Client: My target is thiamine diphosphokinase from Eubacteriales, possibly just one domain of it: MGTYQGRHALIFAAAPETDYGYIRAFLREHPDALVACADGGLRHARALGLHPDFMISDRDSMTEVEGDDVILLRPEKDDTDSQSCLREVFRRGCREATLVCATGGRIDHMLANLSLLEEAKTLGGHLTILDPYNRVELHQGGRQEFIMPETFTYFSVVPMDAVLEGVTIENAKYELTNGTVTRVGMISTSNEAKPNSRFAVTIERGTALIIFSRDRVL

My starting design is this minibinder: SPSESRIEFLQKERKEFFALKRNAQEELAALGPSGKSKRRQLRFIIRFLSMLIHQVEDALAEEENQ

Predicted complex (target, then binder):
Amino acid sequence: MGTYQGRHALIFAAAPETDYGYIRAFLREHPDALVACADGGLRHARALGLHPDFMISDRDSMTEVEGDDVILLRPEKDDTDSQSCLREVFRRGCREATLVCATGGRIDHMLANLSLLEEAKTLGGHLTILDPYNRVELHQGGRQEFIMPETFTYFSVVPMDAVLEGVTIENAKYELTNGTVTRVGMISTSNEAKPNSRFAVTIERGTALIIFSRDRVL
Amino acid sequence: SPSESRIEFLQKERKEFFALKRNAQEELAALGPSGKSKRRQLRFIIRFLSMLIHQVEDALAEEENQ
Repeated sequence: MGTYQGRHALIFAAAPETDYGYIRAFLREHPDALVACADGGLRHARALGLHPDFMISDRDSMTEVEGDDVILLRPEKDDTDSQSCLREVFRRGCREATLVCATGGRIDHMLANLSLLEEAKTLGGHLTILDPYNRVELHQGGRQEFIMPETFTYFSVVPMDAVLEGVTIENAKYELTNGTVTRVGMISTSNEAKPNSRFAVTIERGTALIIFSRDRVL
Repeated sequence: SPSESRIEFLQKERKEFFALKRNAQEELAALGPSGKSKRRQLRFIIRFLSMLIHQVEDALAEEENQ
């Protein structure tokens, strides 16, 4: 994780959200973040007192616009609002983006937002999805190192294929060497690593989500 | 019983995931030639839901063997 410090993009989606504390924490770590709003995300940026560098607008659904640039979707284009927003932040020179307000509300919208994890890789960048209890990244093979965030309790390797082959997990509470992972819950979920320590996940074949999580305190 | 309650929960999840998958498949089939980005998104969603359904079906089979 410390490979470089460039300008990070923060992208607001439109899912319901009432707890912005995790976003304020992100902004403290990335005070120069490029701020972008997908359609419907402007209200969240405004609640945080942010002025967007740009926003994507679908003329059929927008009643308010704000930002240095407003990029209108054309009727004939094939990108979704969120895909266009992701493409634009990478076009502007960001290599890393974080999407917030993306997991609440309708599950079909959440699934659509998860698809952006793969889209970011095809665009040559990296996307993280963040909410109050979760941080989600994509792992598409090979060995990847992670820093265990001190704000989360667990990490999980969630298969996106029926089988993950050649899985090695190093420097974690539950380790694995060249194993096979076929399901969530047995050896792949609720793993732990020492806060701020480095751990690694290798996948020889298959794609997974790496999910850092914590429980809601009641 | 806890085992019966868990089976009922898993069956409900399976039904919901199948419904979401069917909707995505129908949307994919209705796309014209120009929907490349949307097609990629729908294929990702279908792939992910297929994995979730597989997990639920494995969990249901495991409950039957208990």

How does it sit?

Consultant: Every structure and outcome here is a computed prediction, not a measurement. The binder lies mainly along its second helix. Its F44, I45, F48 and L49 cover a hydrophobic target patch including L111, L114, M160 and L209, while its R40 and R47 form salt bridges with target E119 and E118/D161. Binder S37 meets target D78, D79 and Q83, Q41 meets A112 and S115, and Q55 reaches V184. From the first helix, L20 touches target I107. This design is our baseline until a candidate beats it.

Client: Would R40→H/Q55→Y/E62→L likely compromise the binder's hold?

Consultant: Yes, the predicted hold weakens, and no reliable pose emerges. Histidine is shorter than arginine and mostly neutral, so it probably forfeits the bridge to target E119, though the other edits may contribute.

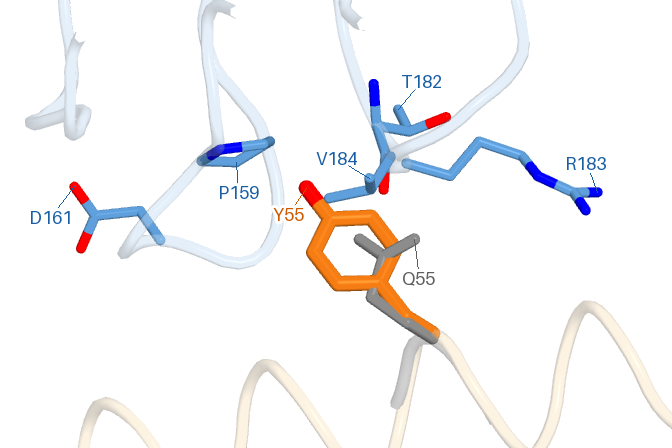
Q55→Y overlaid on the baseline pose near target R183 and V184, with the old side chain gray, the new one orange and target residues blue. In every panel, a dashed line is a polar contact in that particular model; only those that persist from model to model count as bonds in the text.

Client: What happens to affinity with R40→K/F44→L/L49→F?

Consultant: Predicted affinity falls sharply, and the binder's placement becomes uncertain. Leucine offers less surface than F44 spreads over target L114, S115, E118 and M160, while phenylalanine may crowd L111. No edit is tested alone.

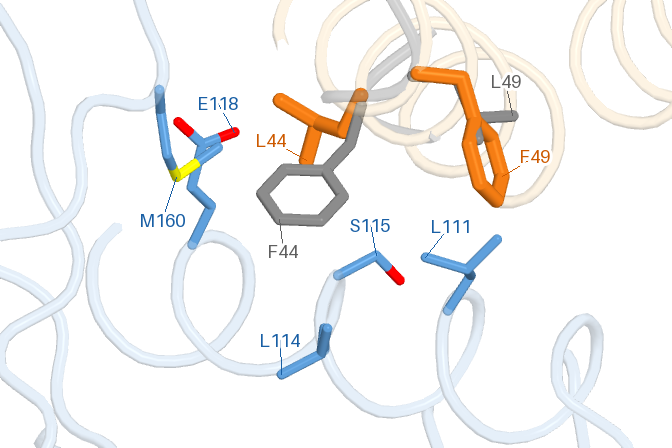
F44→L/L49→F overlaid on the baseline pose near target L111, L114 and M160.

Client: True or false: F48→T would boost affinity.

Consultant: False; predicted affinity drops steeply, with no dependable pose. F48 nestles among target L111, L114, M160 and L209, and a small, polar threonine presumably leaves that greasy hollow unfilled.

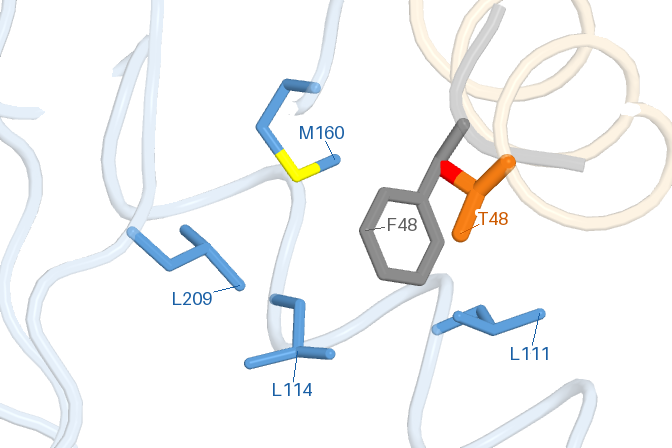
F48→T beside target L111, L114, M160 and L209.

Client: Would S37→A loosen the hold?

Consultant: Unlikely; the predicted hold tightens. Serine's contact with target D78 and hydrogen bond to D79 disappear, while the backbone bond to Q83 stays. The contacts don't explain the gain, though alanine's preference for helices may help. The baseline now carries A37.

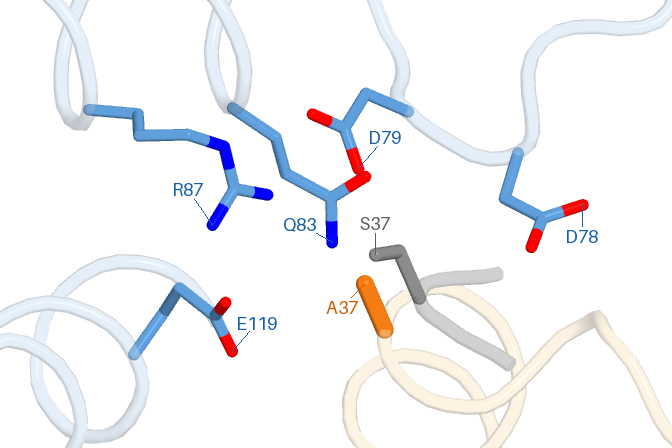
S37→A beside target D78, D79 and Q83.

Client: How does affinity respond to L20→I/R40→M/Q55→F?

Consultant: It falls a long way in the prediction, leaving no trustworthy pose. Uncharged methionine cannot keep the salt bridge to target E119, a plausible cost, but the side chains facing I107 and R183/V184 change too.

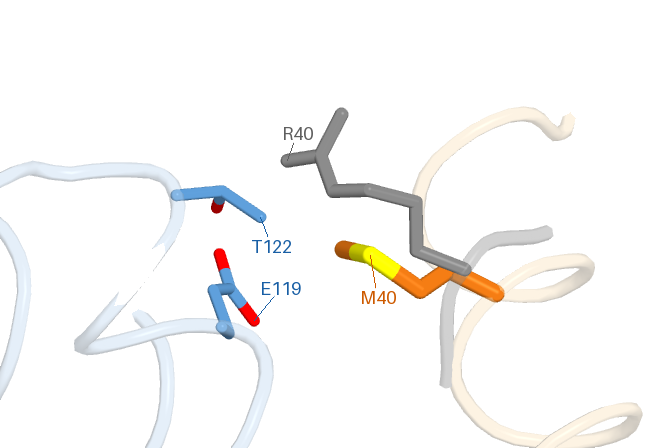
R40→M beside target E119 and T122.

Client: True or false: E16→Q/L49→I/Q55→A would raise affinity.

Consultant: False; computed affinity goes down. Position 16 still grazes target I107, and isoleucine still meets L111, but alanine loses glutamine's contact with R183 and V184. That loss is the likeliest cause, although it isn't isolated.

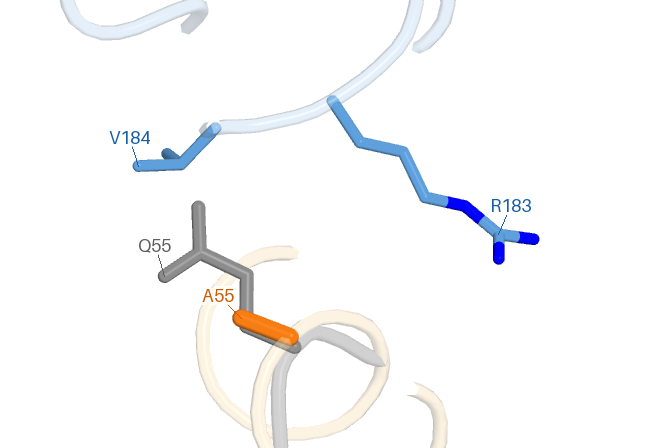
Q55→A beside target R183 and V184.

Client: Would S50→N/M51→Y/H54→D compromise the hold?

Consultant: Unlikely; the predicted hold becomes much tighter. Where methionine only brushes target V158 and P159, tyrosine lies against both and against R183. D54 forms a salt bridge with R183, where histidine has no lasting contact, and N50 just reaches that arginine. Elsewhere, binder F17 gains target I107, while I45 loses A112 and Q55 loses V184. The ring and the complementary charge probably drive the gain, but their shares are unknown. All three edits join the baseline.

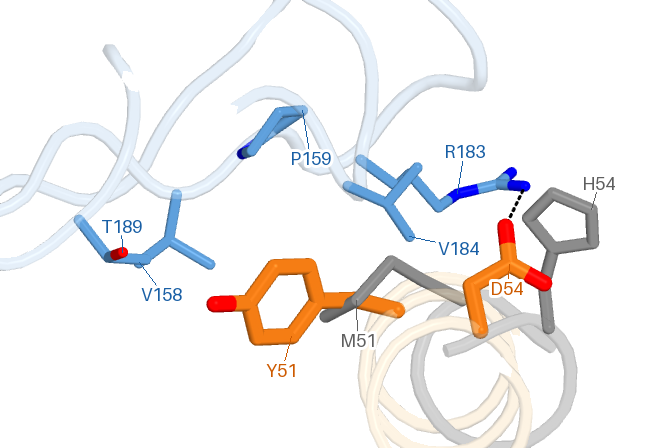
M51→Y/H54→D beside target V158, P159 and R183.

Client: What does R40→K/R47→Y/D54→E do to affinity?

Consultant: Predicted affinity plunges, and the pose is unresolved. Tyrosine cannot replace R47's salt bridge to target E118. The other edits keep their charges but alter their reach toward E119 and R183, so any of the three could matter.

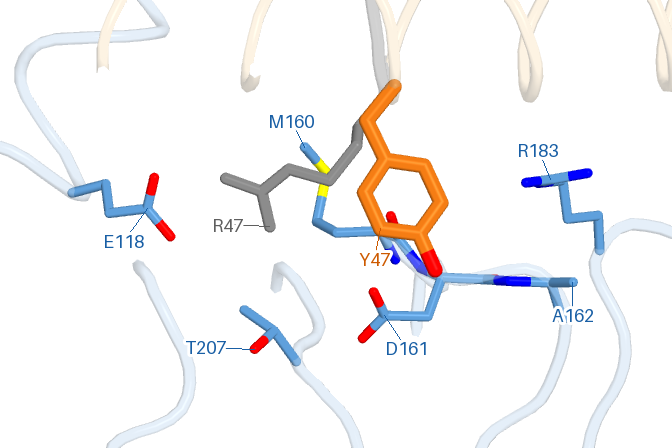
R47→Y overlaid on the baseline pose near target E118, M160 and D161.

Client: True or false: S5→A/F18→L/F48→M would boost affinity.

Consultant: False; predicted affinity stays about level. Positions 5 and 18 remain off the interface. Of F48's target partners, methionine keeps only L209, and binder L20 loses I107, but I45 regains A112 and R47 bridges to D161. A long hydrophobic side chain seems tolerable at 48. The baseline stays.

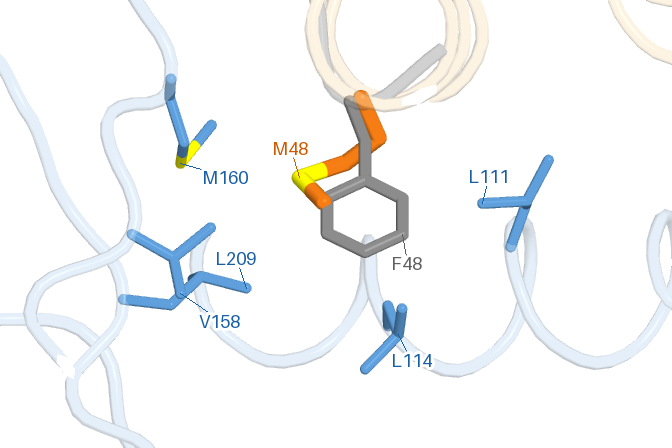
F48→M beside target L111, L114, M160 and L209.

Client: Would S3→R weaken the hold?

Consultant: Unlikely; the modelled hold is essentially unchanged. Neither side chain has a lasting target contact, so the added charge apparently finds no partner.

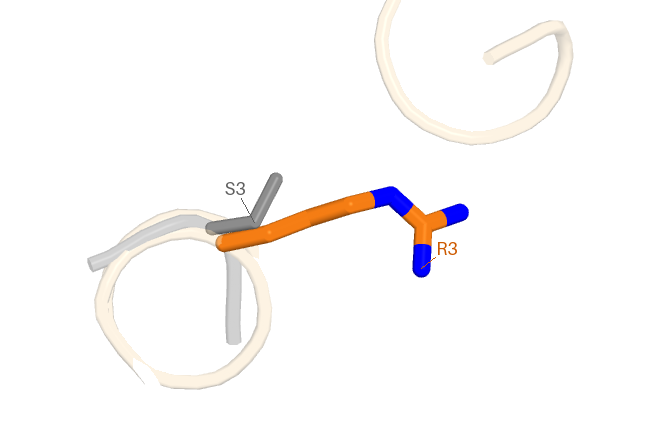
S3→R, with no target residue near enough to draw.

Client: What happens to affinity with A37→V/K38→L/D54→E?

Consultant: It is predicted to fall heavily, with no clear placement. Branched valine may fit poorly near target D79 and Q83, leucine removes a positive charge near D78, and glutamate lengthens R183's partner. These suspects can't be separated.

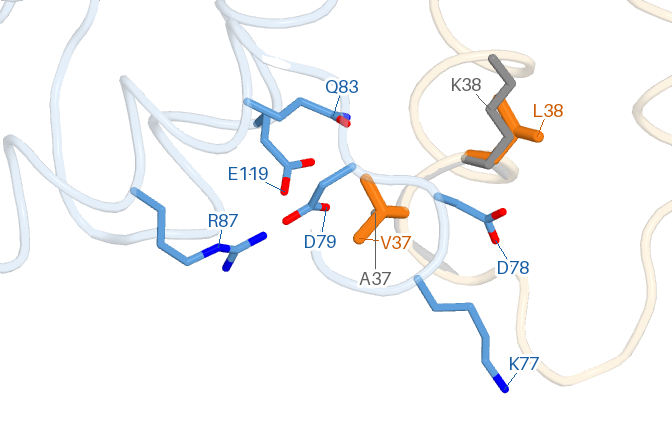
A37→V/K38→L overlaid on the baseline pose near target D78, D79 and Q83.

Client: True or false: A37→F/Y51→F/D54→K would improve affinity.

Consultant: False; predicted affinity drops greatly. F37 actually adds contacts with target D78, Q83, L116 and E119, and F51 keeps V158 and P159 while trading R183 for V184. But K54 loses the R183 salt bridge and merely skims T182. Binder Q55 also loses its hydrogen bond to R183's backbone, and D58 leaves V184. I infer that reversing the charge unsettles this end, outweighing gains elsewhere.

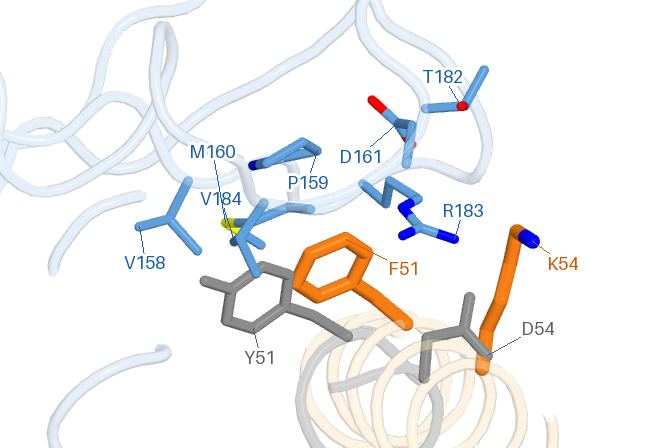
Y51→F/D54→K beside target V158, P159, T182 and R183.

Client: Would S34→M compromise the hold?

Consultant: Unlikely; the predicted hold stays about the same. Serine in this binder loop only brushes target K77 and D78, and methionine only D78, so little seems at stake.

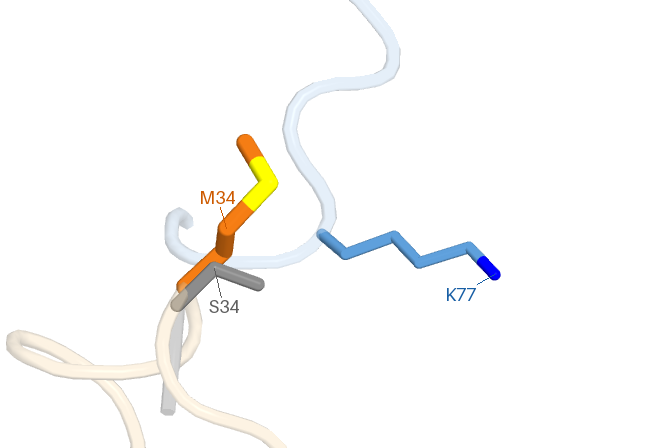
S34→M beside target K77.

Client: Where does affinity go with F48→V/N50→S/Y51→M?

Consultant: Far down in the prediction, and no convincing pose remains. Valine is hydrophobic but probably too short for F48's hollow, and methionine gives up the ring lying against target V158, P159 and R183. Both losses may count.

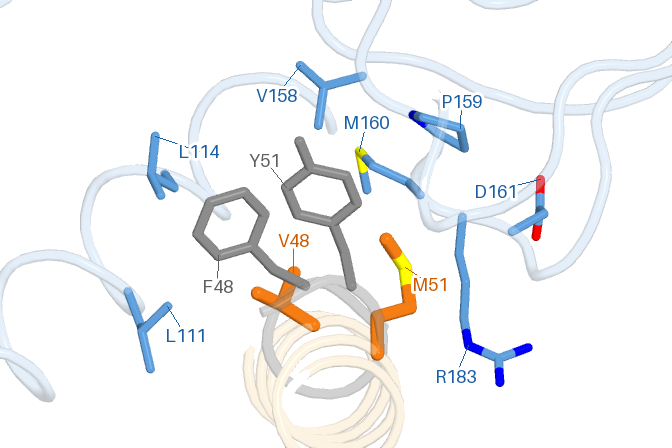
F48→V/Y51→M beside target L111, L114, V158, P159 and R183.

Client: True or false: F48→S would boost affinity.

Consultant: False; computed affinity falls dramatically. Serine hardly reaches target L111 and M160 and loses L114 and L209 altogether. Binder I45 picks up A112, which apparently cannot make up for the emptied hollow.

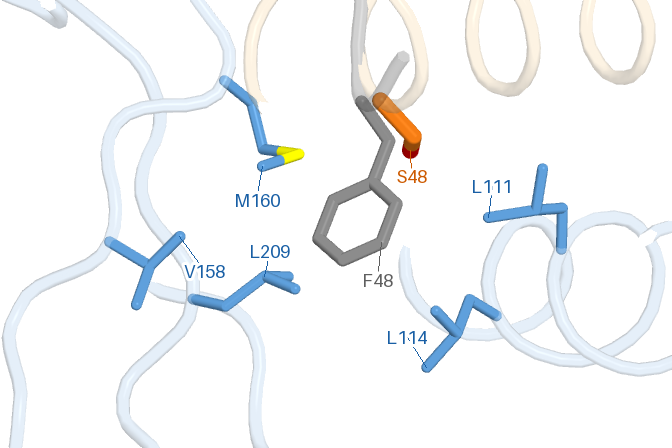
F48→S beside target L111, L114, M160 and L209.

Client: Would L20→Y/Q41→I/D54→E loosen the hold?

Consultant: Yes, severely in the prediction, with the pose left in doubt. Tyrosine adds bulk at target I107, and isoleucine puts a branch near A112 and S115. D54→E again appears in a losing candidate, but never alone, so its role is unproven.

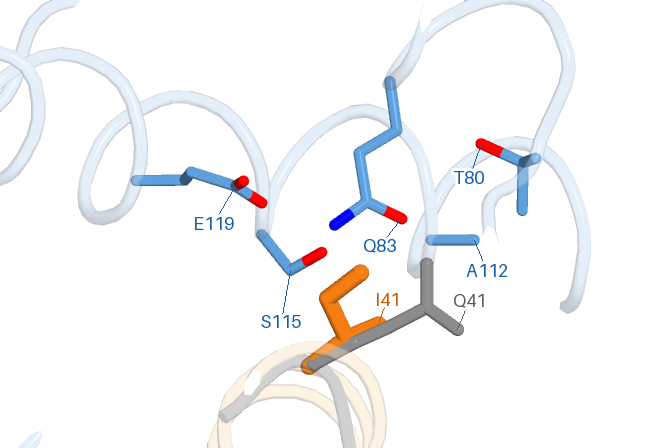
Q41→I beside target A112 and S115.

Client: What happens to affinity with S3→R/Q41→M/F48→M?

Consultant: Predicted affinity holds roughly steady. R3 stays clear of the target. M41 keeps target A112 and S115 and adds T80, suggesting that a flexible, unbranched chain suits this spot. M48 again retains only L209, while binder I45 gains A112 and R47 gains D161. Nothing carries forward.

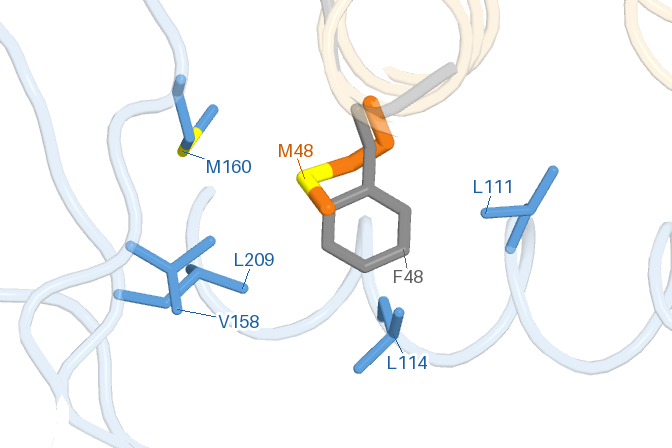
F48→M beside target L111, L114, M160 and L209.

Client: True or false: L20→H/Q41→V/F44→D would raise affinity.

Consultant: False; predicted affinity sinks a long way, without a credible pose. Aspartate replaces a ring covering target L114, M160 and L209 with a negative charge near E118. That looks costly, though the edits facing I107 and A112/S115 may contribute.

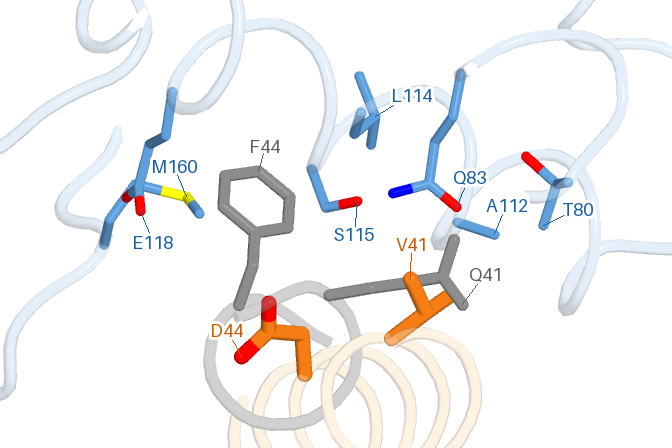
F44→D/Q41→V beside target A112, L114, S115, E118 and M160.

Client: Which design comes out best overall?

Consultant: The one carrying S37→A/S50→N/M51→Y/H54→D, which has a confidently modelled interface and is predicted to bind far better than the start: SPSESRIEFLQKERKEFFALKRNAQEELAALGPSGKAKRRQLRFIIRFLNYLIDQVEDALAEEENQ

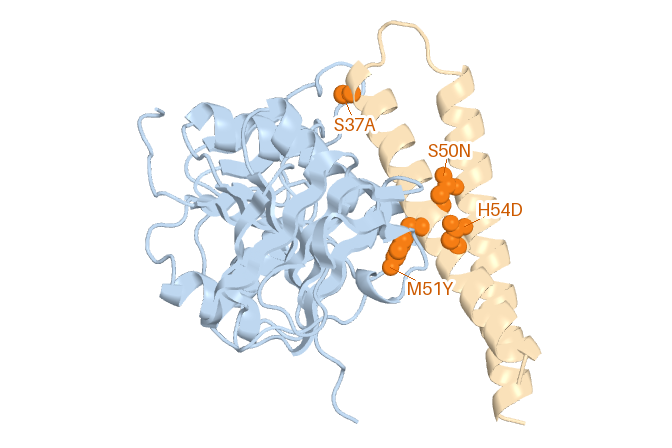
The whole final complex, with the target pale blue, the binder pale orange and the side chains that differ from the start as orange spheres.

Client: So what does this target want from a binder?

Consultant: The predictions favor large hydrophobic side chains at binder positions 44 and 48, covering the target's L111, L114, M160 and L209, with I45 and L49 alongside and F17 and L20 against I107. The evidence is clearest at 48, where phenylalanine does well, methionine seems tolerated, and serine or threonine costs heavily.

Around that core, they favor complementary charges: binder R40 for target E119, R47 for E118, and D54 for R183. Binder Y51 covers target V158, P159 and R183, with Q55 and D58 extending the interface along R183 and V184. Alanine is favored at 37 and a long, unbranched side chain at 41, while the edits at 3 and 34 make little difference.

They argue against shrinking the core, putting an acid at 44 or a positive charge at 54, and disturbing the salt bridges, even with replacements of the same charge. Apart from those about 48, these warnings rest on combined edits and are less certain.